# Reading a nanobody interface with a thiol-disulfide isomerase/thioredoxin

Target, a thiol-disulfide isomerase/thioredoxin (possibly one domain of it): MKKLFTLVFIFLIFTSAISQNKFGNPEVDPIQIQKTYEQWSVYNKKIMLSRDFIALDASSKEISKEIFLNQLANGSFIPIQLKSEANIFVYKLFAIQPKTDSSIKATINQIGFDAYKNYKMEGTAFPKFSFKDLSGNLVTNESMKGKIIVIKCWYIHCTPCIREFPQVNKLVEEYKDRKDILFISLAEDSPEQLKTFLARKPLSYVVIPDMKEYMNEALQLNSFPTHFILNKEGMIAKVLPNFESLEMALEKESKL

Starting nanobody (VHH): EVQLQASGGGLVQAGGSLRLSCAASRSDNGIRIMGWYRQAPGKQRELVASISSDGRTLYPDSVKGRFAISRDNAENTVYLQMNSLKPEDTAVYYCNTIDSDGDMFWGQGTQVTVSS

In silico complex, binder last:
Amino acid sequence: MKKLFTLVFIFLIFTSAISQNKFGNPEVDPIQIQKTYEQWSVYNKKIMLSRDFIALDASSKEISKEIFLNQLANGSFIPIQLKSEANIFVYKLFAIQPKTDSSIKATINQIGFDAYKNYKMEGTAFPKFSFKDLSGNLVTNESMKGKIIVIKCWYIHCTPCIREFPQVNKLVEEYKDRKDILFISLAEDSPEQLKTFLARKPLSYVVIPDMKEYMNEALQLNSFPTHFILNKEGMIAKVLPNFESLEMALEKESKL
Amino acid sequence: EVQLQASGGGLVQAGGSLRLSCAASRSDNGIRIMGWYRQAPGKQRELVASISSDGRTLYPDSVKGRFAISRDNAENTVYLQMNSLKPEDTAVYYCNTIDSDGDMFWGQGTQVTVSS
Repeated sequence: MKKLFTLVFIFLIFTSAISQNKFGNPEVDPIQIQKTYEQWSVYNKKIMLSRDFIALDASSKEISKEIFLNQLANGSFIPIQLKSEANIFVYKLFAIQPKTDSSIKATINQIGFDAYKNYKMEGTAFPKFSFKDLSGNLVTNESMKGKIIVIKCWYIHCTPCIREFPQVNKLVEEYKDRKDILFISLAEDSPEQLKTFLARKPLSYVVIPDMKEYMNEALQLNSFPTHFILNKEGMIAKVLPNFESLEMALEKESKL
Repeated sequence: EVQLQASGGGLVQAGGSLRLSCAASRSDNGIRIMGWYRQAPGKQRELVASISSDGRTLYPDSVKGRFAISRDNAENTVYLQMNSLKPEDTAVYYCNTIDSDGDMFWGQGTQVTVSS
């Protein structure tokens, strides 16, 4: 009896070790990218914390995404993407090296905190919403139910928000036959400012004006652009910082 | 492009205080982080303090407890209150911003001199 139990225990340990071996090497040298802020900045632009990923601590132990993002926000780590099978994304925590530019830590702490805040919104109900678009049509939580809602938060002087317009307009056209998908933008600016601006820079989204207080207080936004995807039940499925993340997340949500 | 205008440097005796300020133009890409760096003769530029748009701060141990960074988001202005100044704090102080793309922009330096 004791010998058979020992053999089963050894077999379980052996199978666990095999399953932990599926992750590749870092896609970039973690030491090299920390040598200057400029090298860090190039890599930093490629970090996509809003996607679904397998999260590893510095010892290659799998941890929750919540713990991973908290370590970025409050710790001394950078996230390094590991090589992996197609459509599987893996990030591992790597220690910030001694005597590096302290702006690296400041930047990743901010990015980690923003990603953590956005992640904590996932699975929660979209805050109470009852506002008119530029045409006077009322949009409410109830009128949004039964549809996938794609939301862009922006303001007229936000250059990265405006830079996305060609891409998000193309996204609206791509999904034009999907009557269960609605594209709404929340804009800080007044109806008069928006009508003048949009005549020159058209946006294919429904436009809700005067949203500064709602975005600051109800959504607690401090970074723009910010995108939301709501599921058909009115729950936040994703909170996303850019078009690339939005396009990937919408494709996934649209197939559910 | 962000343009930065710093003020408030000068000469002060050890144990004294100075307040630096730096106003930034509104960035086309949004300002995520504002900060202060310093560079003493013959040394590399080093972070002194940073502050995010939501008020989170970061300080190296050399200034923690003596320096305080604050930010006025409405005016895109960052402040550095420097207390209990030491001769080792003598440097050119630079303000900077980091935008939503992670790009840094620098202001002109302001000299801080702490006499013994």

The site includes helical target residues from S102 to D114, another helical patch bearing Y37, S41 and K45, and T159, P160 and R163. Loop residues N222 and S223 lie nearby. All three nanobody CDRs and part of the framework make contact. Numbering is sequential along each chain, not by an antibody scheme, and edits are always in the nanobody.

Every structure and outcome here comes from computer prediction, not from an assay. Each candidate is compared with the working design, the best so far, which begins as the starting nanobody.

## The CDRs along the target helices

Q: In CDR2, S52 hydrogen-bonds to target Q110, and L58 rests against target K105 and A106. Do S52P and L58E together favour binding or disfavour it?

A: They are predicted to disfavour it, and no reliable pose emerges. Proline removes a hydroxyl and constrains the backbone, while glutamate puts charge into a nonpolar contact. Either could be responsible.

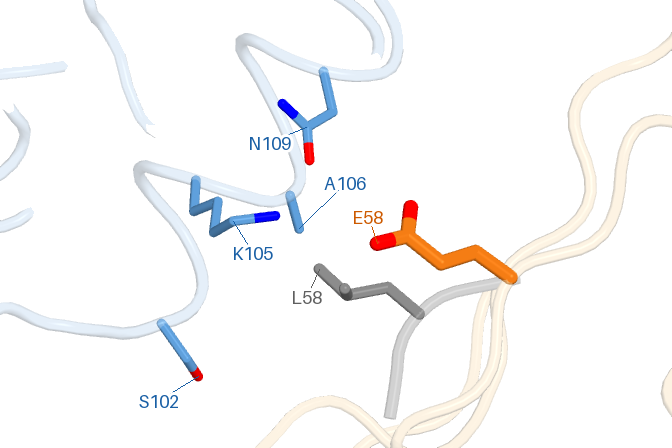
L58E near target S102, K105, A106 and N109, with the old side chain gray, the new one orange and target residues blue. Each close-up shows one of several predicted models, with close polar atoms joined by dashes; a bond that most other predictions lack is treated as absent in the text.

Q: S53 in CDR2 grazes target Q110 and N222, and M104 in CDR3 lies against target Y37. Should I worry about S53E with M104H?

A: Yes, binding is predicted to worsen. The nanobody's placement becomes uncertain. Histidine may fit the tyrosine less well than flexible methionine, or the added charge may be unwelcome.

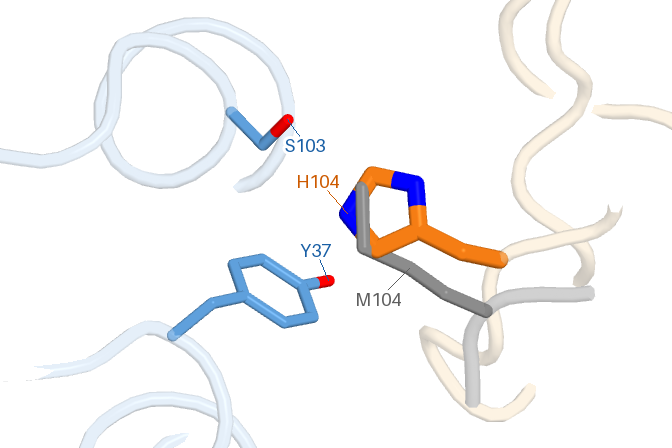
M104H beside target Y37 and S103.

Q: R56 in CDR2 hydrogen-bonds to target N74 and the A73 backbone, and leans on target F113. Should I expect a boost from R56I plus S52F, which replaces the serine bonded to target Q110?

A: No, expect a decline, with no dependable pose. Neither new side chain can hydrogen-bond, and phenylalanine may be too bulky here.

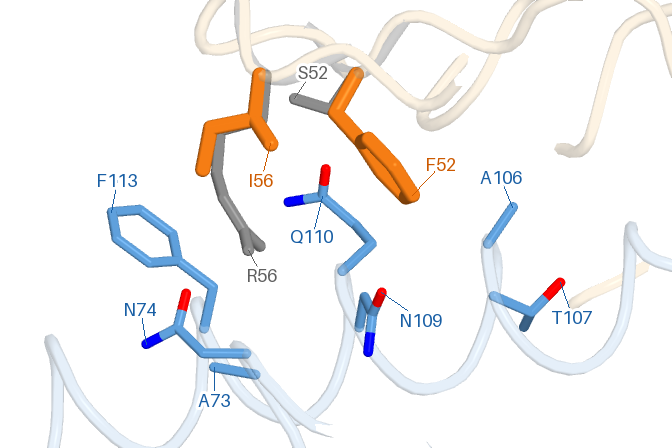
R56I and S52F laid onto the earlier design's pose, near target A73, N74, Q110 and F113.

Q: D28 in CDR1 hydrogen-bonds to target T159 through backbone and side chain, while I98 in CDR3 brushes target Y37, S103 and T107. Do D28S and I98H make the binder stickier?

A: No, less sticky in the prediction, and the complex is too uncertain to read. Serine may weaken the hold on T159, or polar histidine may sit poorly in isoleucine's place.

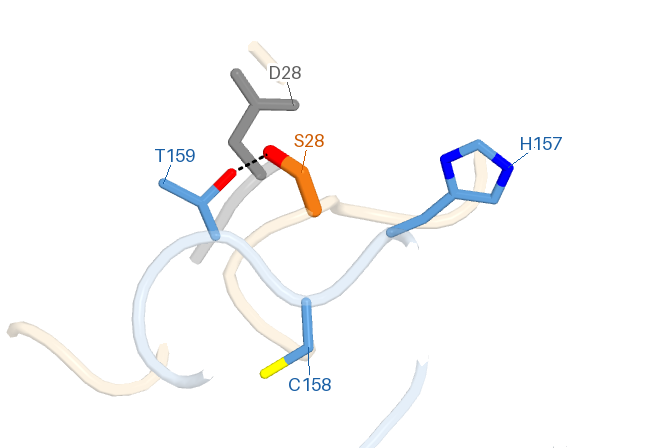
D28S beside target H157, C158 and T159.

Q: Does S52T with R56I, at the positions touching target Q110 and target A73, N74 and F113, favour binding or disfavour it?

A: It is predicted to disfavour it, again without a trustworthy pose. Threonine keeps a hydroxyl, so suspicion falls on losing arginine, although threonine's extra methyl could also matter.

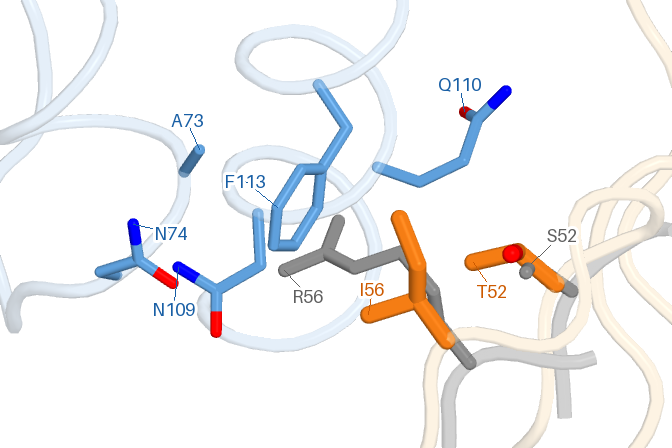
R56I and S52T near target A73, N74, N109, Q110 and F113.

Q: D103 in CDR3 forms a salt bridge with target K45, and R56 reaches target A73, N74 and F113. Is R56G with D103G cause for concern?

A: Yes, predicted binding weakens and no clear docking is found. The glycines remove both side chains and may loosen both loops.

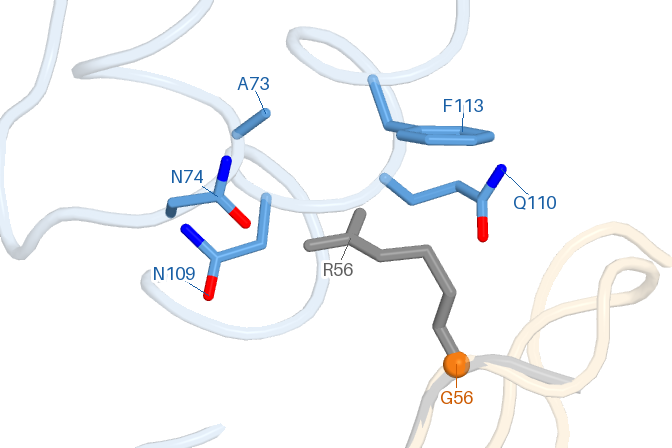
R56G laid onto the earlier design's pose, near target A73, N74 and F113.

Q: Should I expect a boost from R56N and L58R, which replace the arginine against target F113 and the leucine against target K105 and A106?

A: No, a decline is predicted, and the binding geometry is unresolved. Asparagine probably lacks arginine's reach, and R58 would bring positive charge close to target K105.

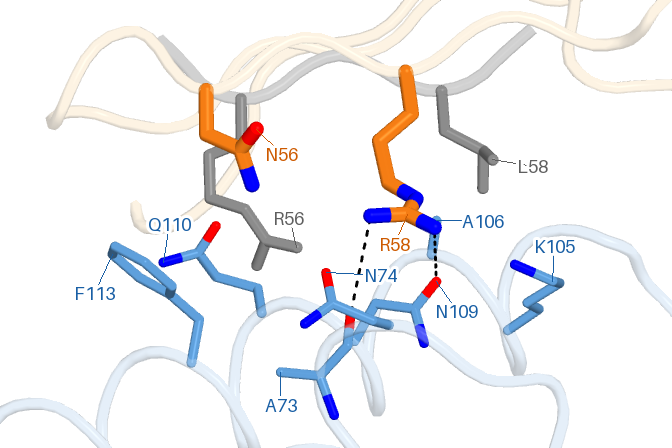
L58R and R56N near target A73, N74, K105, A106 and F113.

Q: R56 bonds to target A73 and N74, and I98 lightly touches target Y37, S103 and T107. Do R56S and I98L make the binder stickier?

A: No, it is modelled as less sticky, with no settled pose. I98L is chemically mild, which points toward R56, but the two are not separated. None of the candidates so far is kept.

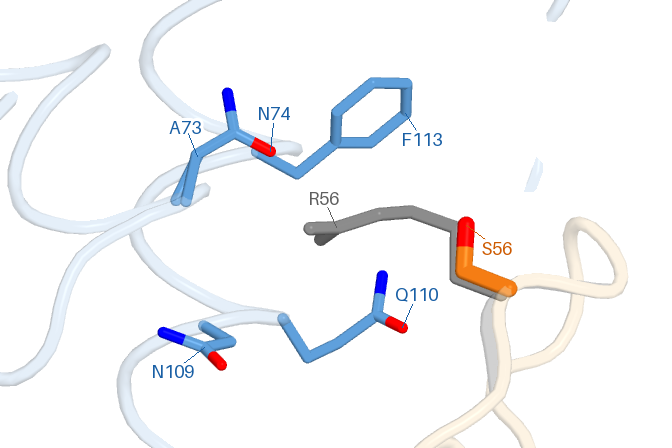
R56S laid onto the earlier design's pose, near target A73, N74 and F113.

## The N222 loop and the K45 patch

Q: G30 in CDR1 has no steady target contact, and G102 in CDR3 hydrogen-bonds through its backbone to target Y37 and S41. Do G30Y and G102L favour binding or disfavour it?

A: They are predicted to favour it strongly, and both enter the working design. Y30 lies against target N222 and S223 and hydrogen-bonds to the N222 backbone. L102 keeps the backbone bond to target Y37 and nestles against target S41, K45 and I111. Both plausibly fill space that glycine left empty, though their shares of the gain are unknown.

The framework contacts also shift. Nanobody Y37 trades its hydrogen bond to target S103 for packing, L47 does the reverse at target S102, and Q44 bonds to the target K99 backbone. Nanobody D54 loses its packing against target F113.

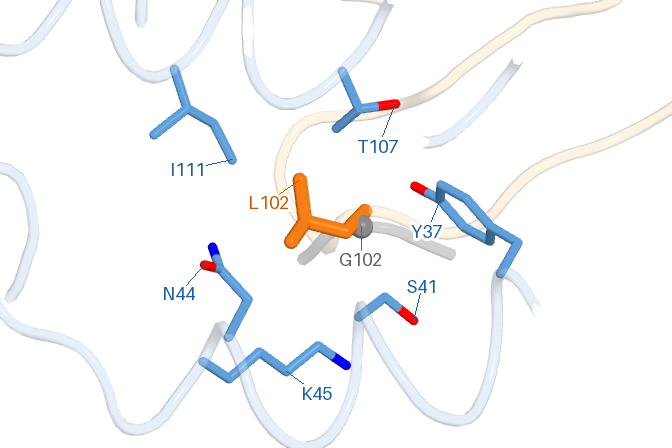
G102L among target Y37, S41, N44, K45, T107 and I111.

Q: In the updated working design, S52 only skims target Q110, and S53 skims target N222. Should I worry about S52V with S53L?

A: No, predicted binding stays about level, and the working design stands. V52 packs against Q110, while L53 still hardly meets N222. The S52 hydroxyl appears dispensable in this setting.

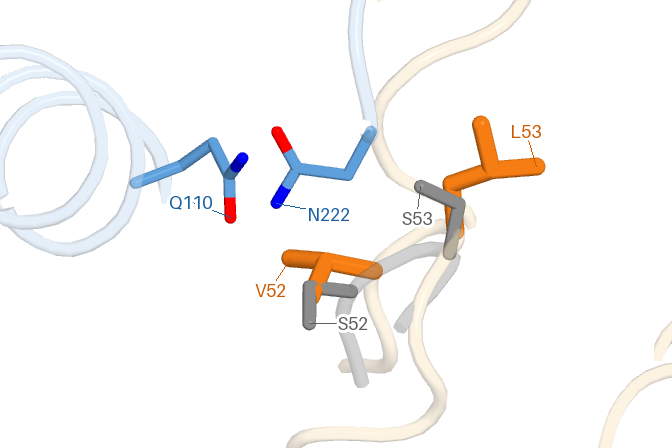
S52V and S53L beside target Q110 and N222.

## The charged contacts at R163 and D114

Q: Y30 lies on target N222 and S223. D101 in CDR3 has a salt bridge to target R163 and a backbone hydrogen bond to target K45. Should I expect Y30H with D101R to boost binding?

A: No, expect little change, so neither is kept. H30 retains only a faint contact with N222, and R101 keeps the backbone bond but loses the salt bridge. The contacts do not explain why these losses cost so little, but they hint that L102 may matter more than Y30.

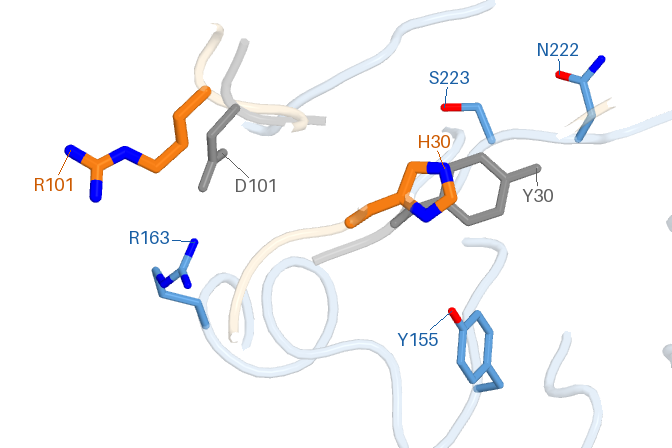
Y30H and D101R near target Y155, R163, N222 and S223.

Q: D28 now just brushes target H157, T159 and P160, while D101 meets target K45 and R163. Do D28P and D101E make the binder stickier?

A: No, about equally sticky in the prediction, and the working design is unchanged. P28 makes a backbone hydrogen bond to T159. E101 keeps the backbone bond to K45 but, despite its charge, misses the salt bridge, which again looks optional.

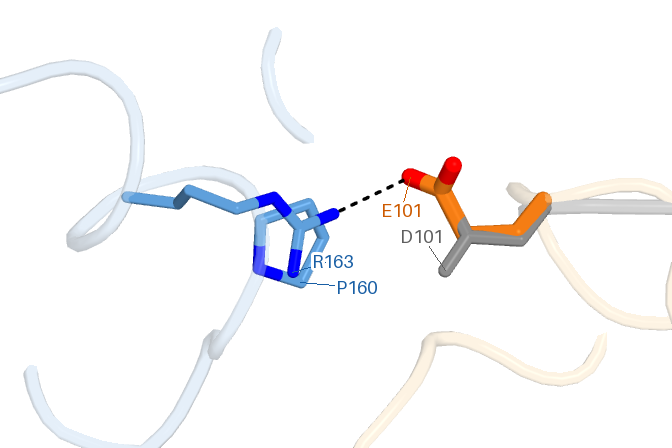
D101E near target P160 and R163.

Q: R32 in CDR1 pairs with target D114, and D101 pairs with target R163. Do R32H and D101S favour binding or disfavour it?

A: They are predicted to disfavour it and are dropped. H32 only grazes target Q110, D114 and S223, while S101 keeps the backbone bond to K45 without the salt bridge. Nanobody D103 gains a salt bridge to target K45, but Q44 and L58 lose contacts with target K99 and N109. Since other replacements of D101 are tolerated, losing the R32 salt bridge is the likelier cause.

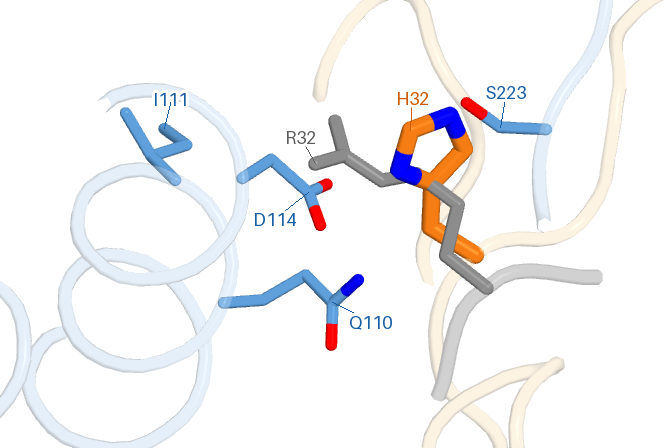
R32H near target Q110, I111, D114 and S223.

## CDR2 at N222 and CDR3 at K45

Q: D54 in CDR2 touches and hydrogen-bonds to target N222, and D103 makes only slight contact with target K45. Should I worry about D54L with D103N?

A: No, binding is predicted to improve, and both edits are carried forward. L54 packs against N222 without the hydrogen bond, and N103 has no steady contact. Nanobody R56 regains its bond to the target A73 backbone, while Y30 loses its bond to N222. D54 sits close to target D114 in the starting design, so removing its charge may ease repulsion, though D103N could contribute too.

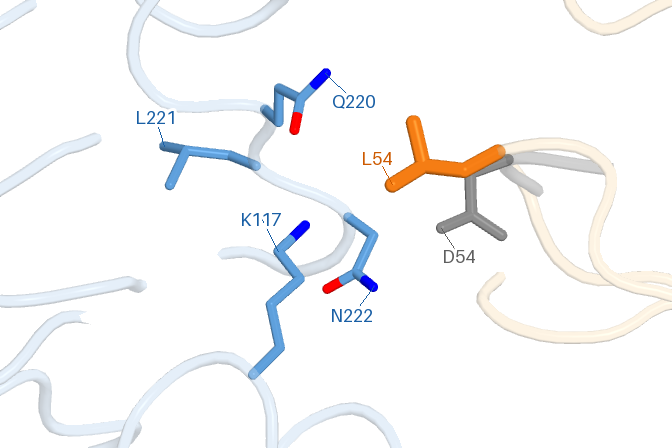
D54L near target K117, Q220, L221 and N222.

## What this target wants

The best design overall carries G30Y, D54L, G102L and D103N. It has a confidently modelled interface and is predicted to bind far better than the start.

Final nanobody: EVQLQASGGGLVQAGGSLRLSCAASRSDNYIRIMGWYRQAPGKQRELVASISSLGRTLYPDSVKGRFAISRDNAENTVYLQMNSLKPEDTAVYYCNTIDSDLNMFWGQGTQVTVSS

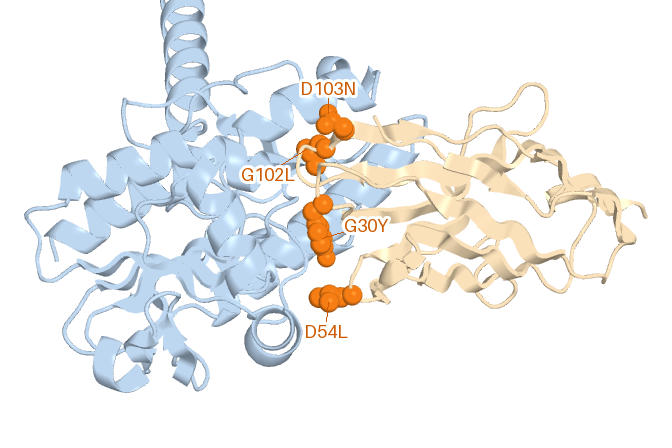
The final complex, with the target pale blue, the nanobody pale orange and side chains that differ from the start as orange spheres.

The predictions favour nonpolar bulk in place of glycine: leucine at nanobody position 102 against target S41, K45 and I111, together with a ring at 30 beside the target N222 loop. They also favour uncharged residues at 54 and 103, with leucine at 54 against N222. Because all edits come in pairs, these individual roles remain inferences.

They favour keeping arginine at 32 for target D114, and at 56, where it finally lies on target F113 and bonds to A73, N109 and Q110. Nanobody I33, L58, I98 and M104 supply nonpolar packing against target Q110, N109, T107 and Y37, respectively. Position 101 appears tolerant, with its backbone bond to target K45 surviving every replacement, and positions 28, 52 and 53 accept some changes once Y30 and L102 are present.

The changes to avoid, judging by the pairs predicted to bind worse, are shortening R32 or R56, putting a charge at 58, placing proline or a large ring at 52, and introducing histidine at 98 or 104.